The target is a nuclear transport factor 2 family protein from Variovorax.

Target sequence: MTSTSNDDLLAQVVFASTQAGEQIMRRDGTLPPLGIAFLGEAANFQVLNPLEEDGAKDLGGERLQERVHERLCAIAQQRDDVLAVSTVLYKRERGRIYVQVELPDEVLRPLAFAVARVNGVWTVSDSWMPLHHFVAAPVFAR

Starting minibinder sequence: MSKVEKIIKELIELMDILEKKGYSAYQILKILFSIVFDFNEPDDPKGAIYLIFHVFNLYREMK

A model of the two together, with the target as the first chain:
């Protein structure tokens, strides 16, 4: 059996992250912190949007990100089939979406994607730059 | 062959062409998504993502 490499899994996690971010940006004109969990077999993922929770609309960005982190940690503690998680953050002042992917044994360097309106449509760049600092706390216990 | 099976076969052939041209895995996923999502109406993006992940992983297993 040729198993999916970590690079293939990473590409899928990053793609799901940027697409979820892009679609929410297109729908809402902005993006709250998001969590994404890849579960069991490849192609099974869950998007955690904290604004879909009761009372969340009154929370600031730091509290929303804390809620995302709490939900990801709960998922990782309650299940033993979490392949990867990501945190997706929109930095309006920089015109960037940051994606921080974490595997069970490693927190990966975040990637920064440019995001802007192209012909009136929010579009996330298909190229990225790595960040030298982490933007979210670790999810998996080690 | 069903309509879905023909689409999967055509997407696999496209992936092979793109990989040989040096596109990264991320770029291939983006191109496949734009074909599947935009061509088939944009009201099920999660379903489109599941399809392209299935095709991508199938292609990688064939190699």
């Amino acid at each position: 059996m040729t198993s999916t490499s970590n690079d293939d899994l990473l590409a899928q996690v990053v793609f799901a992250s940027t697409q979820a971010g892009e679609q929410i940006m297109r729908r809402d004109g902005t993006l709250p912190p998001l969590g994404i969990a890849f579960l069991g077999e490849a192609a099974n993922f869950q998007v955690l949007n904290p604004l879909e929770e009761d009372g969340a609309k009154d929370l600031g960005g730091e509290r929303l990100q804390e809620r995302v982190h709490e939900r990801l940690c709960a998922i990782a503690q309650q299940r033993d089939d979490v392949l990867a998680v990501s945190t997706v953050l929109y930095k309006r002042e920089r015109g960037r979406i940051y994606v921080q992917v974490e595997l069970p044994d490693e927190v990966l360097r975040p990637l920064a994607f440019a995001v802007a309106r192209v012909n009136g449509v929010w579009t996330v760049s298909d190229s990225w730059m790595p960040l030298h600092h982490f933007v979210a706390a670790p999810v998996f216990a080690r | 062959m069903s309509k879905v099976e023909k689409i999967i076969k055509e997407l696999i052939e496209l992936m092979d062409i793109l990989e040989k041209k040096g596109y990264s895995a991320y770029q291939i996923l983006k191109i496949l998504f734009s074909i599947v999502f935009d061509f088939n109406e944009p009201d099920d993006p999660k379903g489109a993502i599941y399809l392209i992940f299935h095709v991508f992983n199938l292609y990688r297993e064939m190699k």

Every structure and binding effect described here is a computational prediction, not a measurement.

## Step 1: K30G

Relative to the starting design, the first incumbent, K30G is predicted to make a far poorer binder. K30, in the binder's second helix, packs against target F15 and D126, whereas the variant cannot be placed reliably on the target. Glycine removes the side chain and favors helices poorly, and either effect could be responsible.

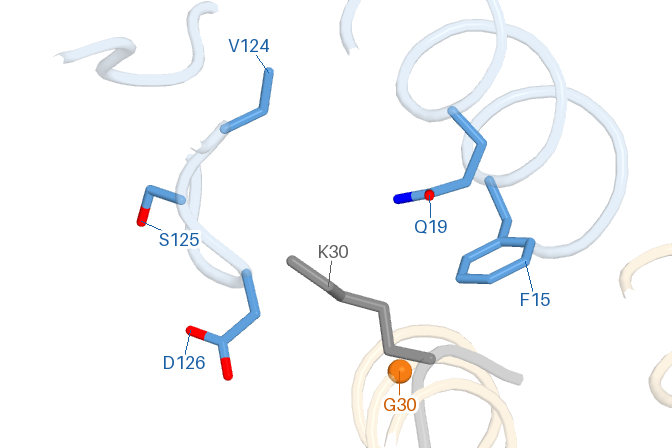
K30G near target F15, Q19 and D126, with the old side chain in gray, the new in orange and target residues in blue. In every panel, a dashed line is a polar contact in that particular model; some don't hold up in repeat predictions, and the text doesn't count them.

## Step 2: K30R+F53Y

For K30R+F53Y, the computed verdict is neutral, and the incumbent stays. Arginine keeps the lysine's packing and adds a hydrogen bond to the backbone of target V124. In the binder's third helix, Y53 hydrogen-bonds to the backbone of target Q12 and A16 but gives up packing on F38 and F45, while binder F56 loses target Q12. The polar gains may offset the lost packing.

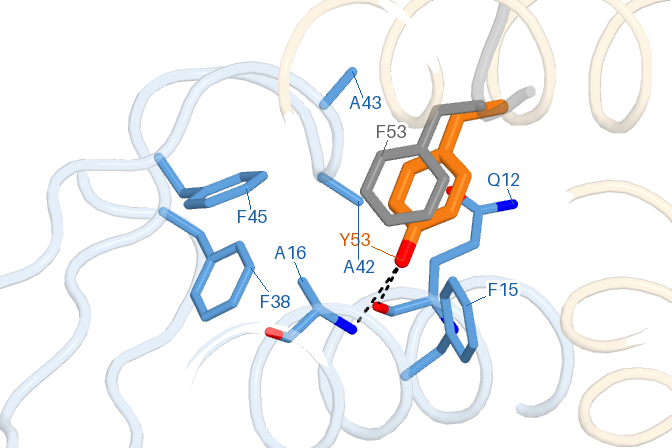
F53Y among target Q12, F15, A16, F38 and F45.

## Step 3: L29M+D43E+H54K

Modelled in complex with the target, L29M+D43E+H54K appears to bind more strongly and becomes the incumbent. M29, in the second helix, covers the same target residues as leucine: A11, Q12 and F15. Binder positions 43, in a loop, and 54, in the third helix, make no steady contact before or after. Elsewhere, binder K30 gains a salt bridge to target E22, binder F53 trades target F38 and F45 for A42, and binder I52 leaves target F15. The salt bridge may help, but no single mutation can be credited.

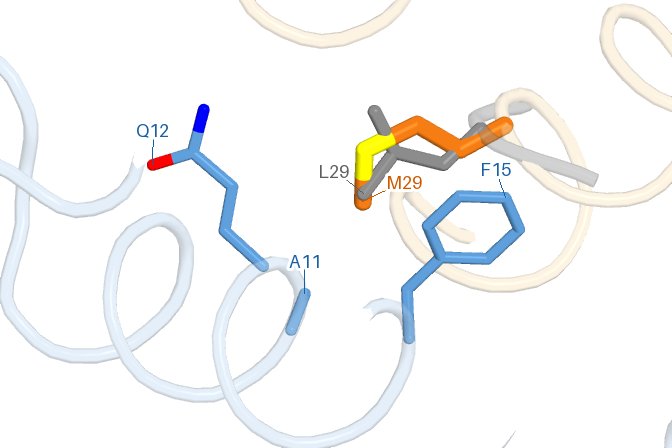
L29M against target A11, Q12 and F15.

## Step 4: Y50F

The expectation is that Y50F leaves binding essentially unchanged, so it is not adopted. Both rings pack against target A43 from the third helix, suggesting that the tyrosine hydroxyl contributes little in this design.

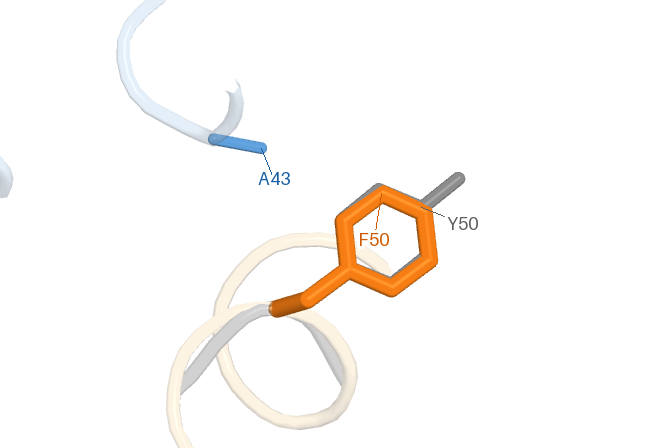
Y50F beside target A43.

## Step 5: A25Y+E41D

Compared with the incumbent, A25Y+E41D yields a much poorer predicted binder. Binder A25, in the second helix, only grazes target D8 and A11, and the binder's loop residue E41 only grazes target R26. No dependable complex emerges for the variant. Tyrosine may be too large for the alanine's space, although the shorter acid is not tested separately.

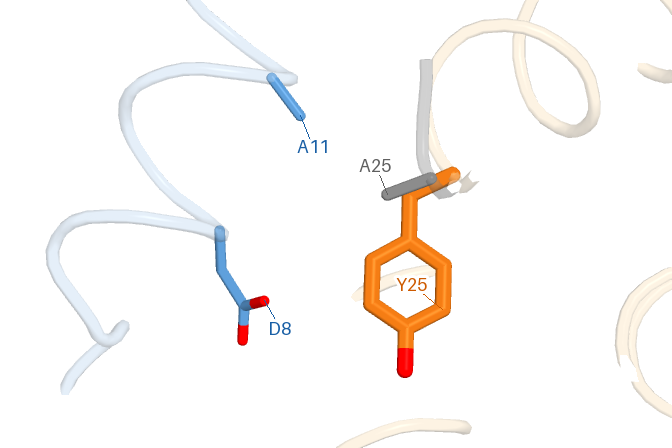
A25Y next to target D8 and A11.

## Step 6: M29S+P42E+F56E

The predicted result of M29S+P42E+F56E is a large loss. In the incumbent, M29 packs on target A11, Q12 and F15, the loop residue P42 brushes target Q23, and F56, in the third helix, lies against target D8. The variant's placement is uncertain. Serine removes hydrophobic surface and E56 would put an acid beside an acid, both plausible costs, while losing proline may loosen the loop.

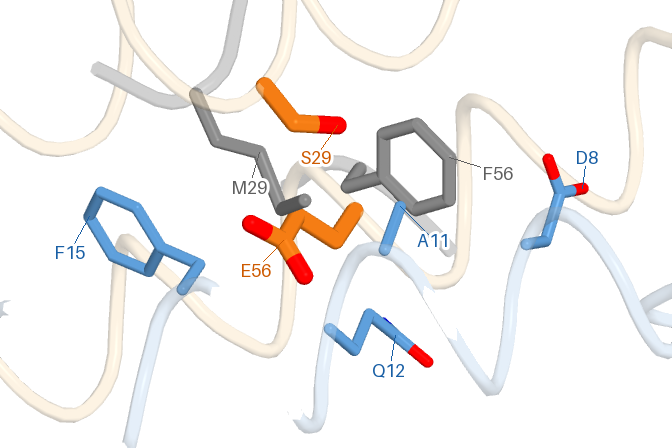
M29S and F56E, laid onto the earlier design's pose, near target D8, A11, Q12 and F15.

## Step 7: N57S

In the modelled complex, N57S appears to bind more weakly and is discarded. N57, in the third helix, hydrogen-bonds to target Q12, which the shorter serine apparently cannot reach. Binder K30 also switches its salt bridge from target E22 to D126, and binder I49 and F53 lose packing on target F15 and A16, respectively. The hydrogen bond may therefore help seat the whole helix.

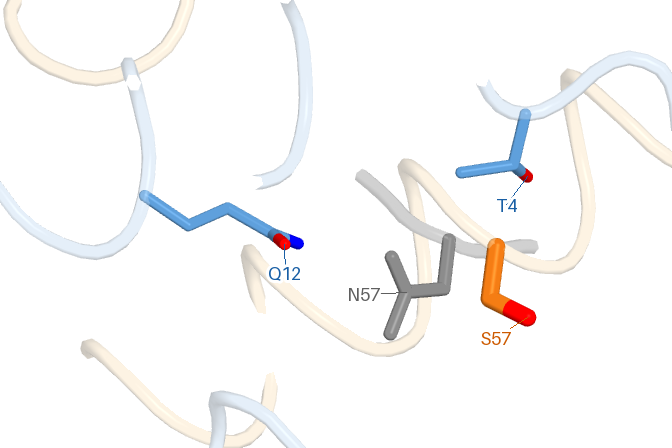
N57S near target T4 and Q12.

## Step 8: I49M+R60Y

I49M+R60Y is expected to weaken binding sharply. Both positions lie in the third helix, where I49 packs on target F15, A16, Q19 and F45, and R60 forms a salt bridge with target D8. The variant finds no well-defined binding position. It gives up both a branched hydrophobic side chain and a charge pair, and their costs cannot be separated here.

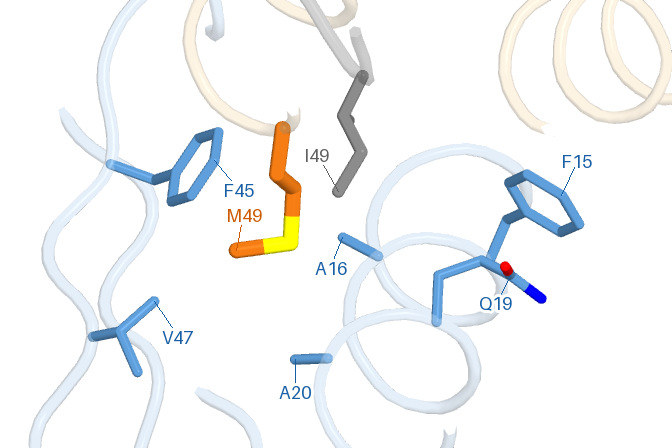
I49M among target F15, A16, Q19 and F45.

## Step 9: I49L

Against the incumbent, I49L makes a far poorer binder in the prediction. Leucine retains target F15, A16 and F45 but loses Q19, and the salt bridge from binder K30 to target E22 disappears. A new hydrogen bond from binder N57 to target T4 and packing of binder R60 on target D8 do not compensate. Because leucine and isoleucine are isomers, this site seems to select for shape as well as hydrophobicity.

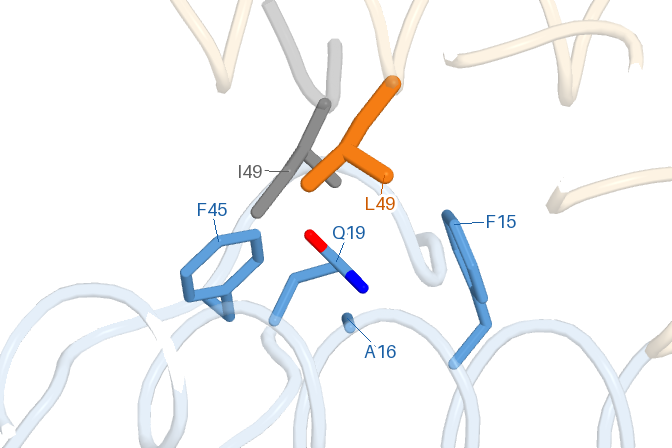
I49L against target F15, A16, Q19 and F45.

## Step 10: E41F+E61A

E41F+E61A receives a neutral computed verdict and is not carried forward. Binder E41 has only a glancing contact with target R26, and phenylalanine makes no lasting one. Position 61, in the third helix, has no steady contact in either form. Both positions probably lie too far toward the periphery to matter much.

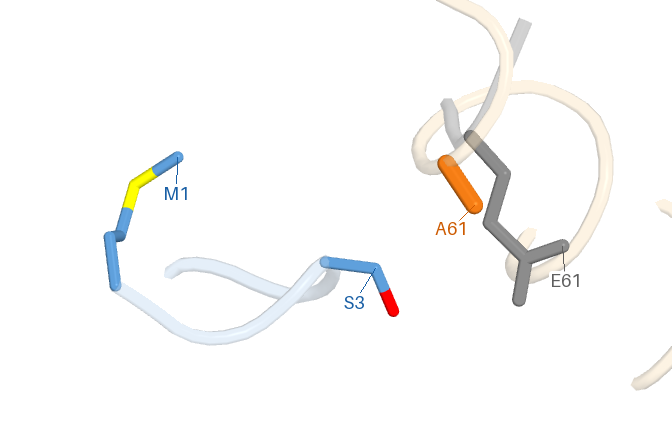
E61A with target M1 and S3.

## Step 11: K30L+I49A+M62Q

Modelled with the target, K30L+I49A+M62Q looks like a much weaker binder. In the incumbent, K30 pairs with target E22, hydrogen-bonds to the V124 backbone and packs on D126. Leucine can make neither polar interaction, and alanine at 49 would leave space against target F15, A16, Q19 and F45. Either could explain why no reliable complex forms. Binder M62, near the chain's end, has no steady contact to lose.

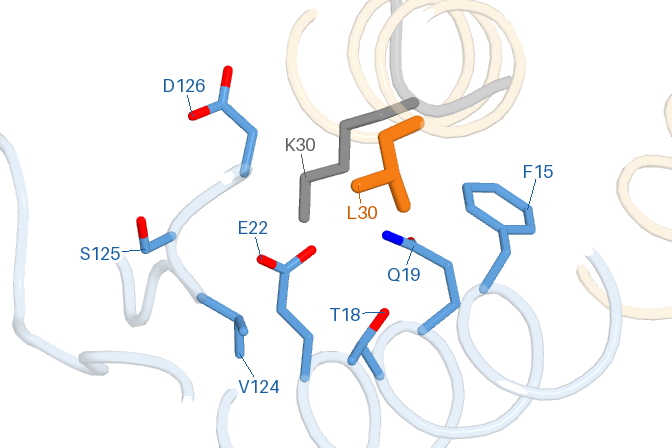
K30L, laid onto the earlier design's pose, near target F15, E22, V124 and D126.

## Step 12: F53L

The prediction is that F53L strengthens binding greatly, and it becomes the incumbent. Leucine keeps target Q12, F15 and A43 while exchanging A16 and A42 for the aromatic F38 and F45. Binder I49 now reaches target A20, binder I52 returns to target F15, and binder K30 hydrogen-bonds to target Q19 instead of the V124 backbone. The smaller aliphatic side chain probably fits this largely hydrophobic pocket better than a ring, letting its neighbors settle against the target.

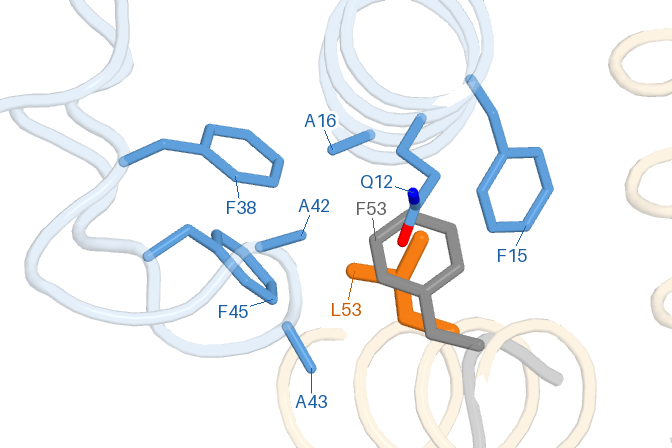
F53L among target Q12, F15, F38, A43 and F45.

## Step 13: A25V+N57V

Relative to the new incumbent, A25V+N57V gives a poorer predicted binder. V25 packs on target A11, which alanine only grazes. V57, however, cannot hydrogen-bond to target Q12 and merely brushes it and A43, while binder R60 loses its packing on target D8. The missing hydrogen bond echoes N57S, although V25 may share the blame.

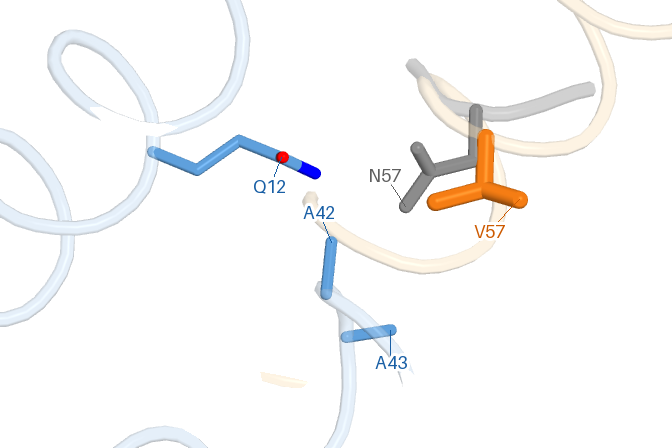
N57V near target Q12, A42 and A43.

## Step 14: A25Q+K30F+L53Q

For A25Q+K30F+L53Q, the computed outcome is a large loss. The variant has no trustworthy placement, and each mutation offers a possible cause. Q25 adds bulk near target D8 and A11, F30 cannot reproduce the lysine's bonds to target Q19 and E22, and Q53 would put a polar amide where leucine packs on target F15, F38 and F45.

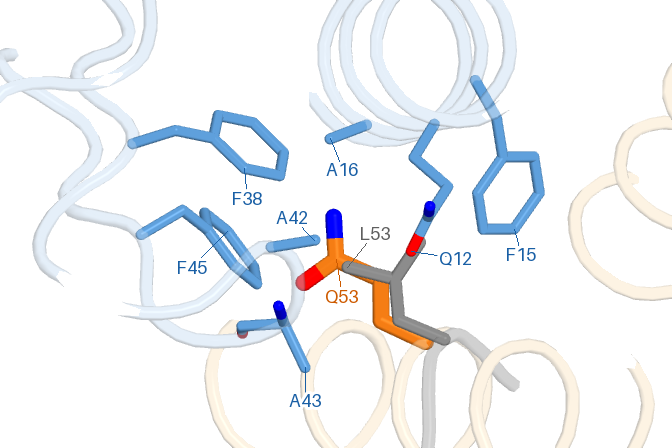
L53Q, laid onto the earlier design's pose, among target Q12, F15, F38 and F45.

## Step 15: A25V+Q27R+F56Y

The modelled A25V+Q27R+F56Y variant appears to bind far more weakly. V25 again packs on target A11, and position 27, in the second helix, only skims target D126 as either residue. Y56 keeps the phenylalanine's packing on target D8 and Q12 and adds a hydrogen bond to D8. However, binder N57 loses its bond to target Q12, and binder R60 its packing on D8. These changes do not fully explain so large a drop.

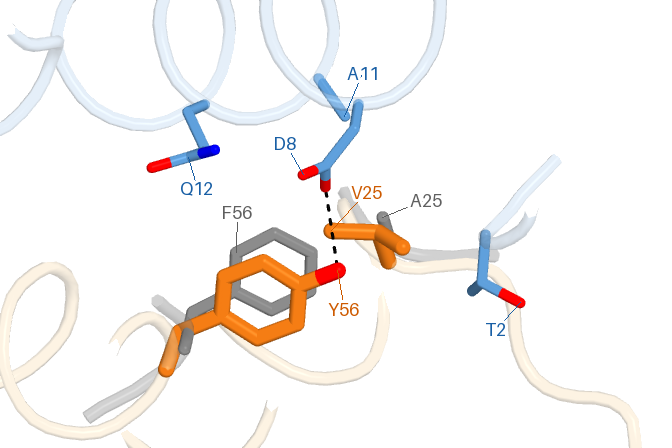
F56Y and A25V near target D8, A11 and Q12.

## Step 16: K46F+N57Q

K46F+N57Q is expected to strengthen binding and replaces the incumbent. K46, early in the third helix, packs only on target F45, whereas phenylalanine also covers A20, I24 and V47, a hydrophobic patch suited to an aromatic ring. The longer Q57 preserves the hydrogen bond to target Q12 and adds one to target E41. Both are plausible contributors, but neither is tested alone.

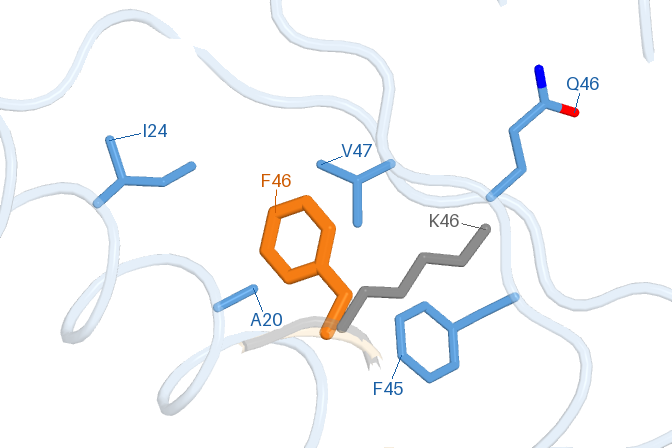
K46F against target A20, I24, F45 and V47.

## Step 17: K30F+Y50V+R60N

Compared with the incumbent, K30F+Y50V+R60N is predicted to be a far poorer binder, with no convincing complex. F30 forfeits the bonds to target Q19 and E22, V50 offers less surface to target A43, and the uncharged N60 cannot form a salt bridge with target D8. The result fits a need for a basic residue at 30 without isolating it.

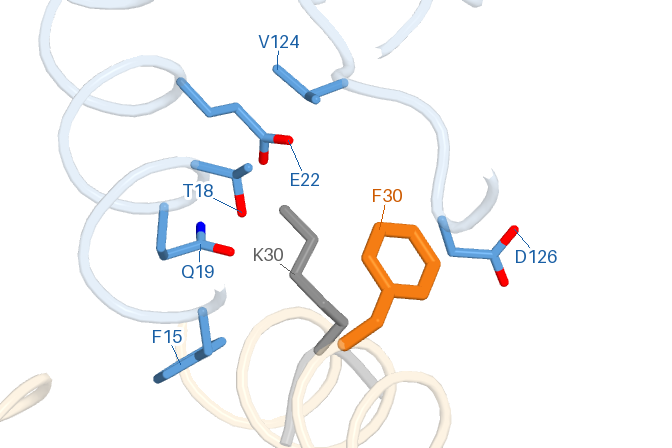
K30F, laid onto the earlier design's pose, near target F15, Q19 and E22.

## Step 18: V4A+F56W

The computed verdict on V4A+F56W is neutral, and the incumbent stands. Position 4, in the binder's first helix, makes no steady contact either way. W56 still packs on target Q12 and hydrogen-bonds to D8 instead of packing on it, while binder R60 loses both its packing and its salt bridge with D8. One way of engaging that aspartate seems to substitute for another.

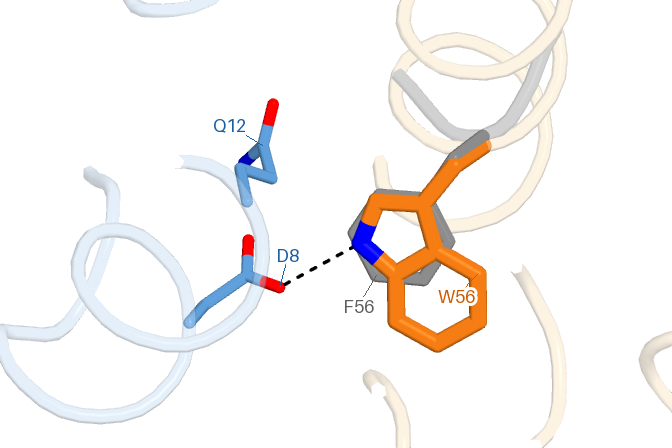
F56W beside target D8 and Q12.

## Final design

The best design comes from step 16 and carries L29M+D43E+K46F+F53L+H54K+N57Q. It is predicted to bind far better than the starting design, with a confidently modelled interface.

Final sequence: MSKVEKIIKELIELMDILEKKGYSAYQIMKILFSIVFDFNEPEDPFGAIYLILKVFQLYREMK

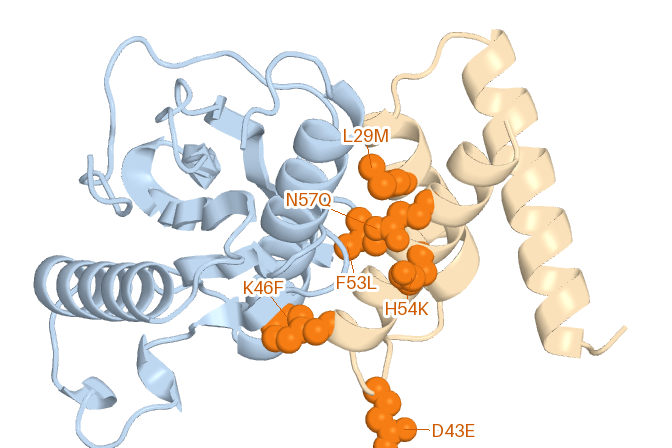
The final complex, with the target in pale blue, the binder in pale orange and side chains that differ from the start as orange spheres.

## What the predictions favor

The binder's second and third helices carry the interface. Its Y26, M29, K30, F33, I49, I52 and L53 surround target F15, with Y26 also hydrogen-bonding to target T18. Within this largely hydrophobic center, single mutations show that shape matters: the predictions strongly favor isoleucine over leucine at 49 and leucine over phenylalanine at 53. Binder F46 extends the packing to target A20, I24 and V47, and either tyrosine or phenylalanine serves at 50.

Around that center, the predictions favor a long basic side chain at binder position 30, where lysine reaches target Q19 and E22, and an amide at 57 that hydrogen-bonds to target Q12. Binder K54 and Q57 engage target E41, while F56 and R60 meet target D8, although the R60 salt bridge appears replaceable.

The clearest changes to avoid are K30G, I49L and N57S. Enlarging binder A25, placing a hydrophobic residue at 30, or introducing S29, Q53 or E56 also accompanies predicted losses, but only in combination with other mutations. New hydrogen bonds alone do not ensure a predicted gain, particularly when existing contacts are lost in exchange.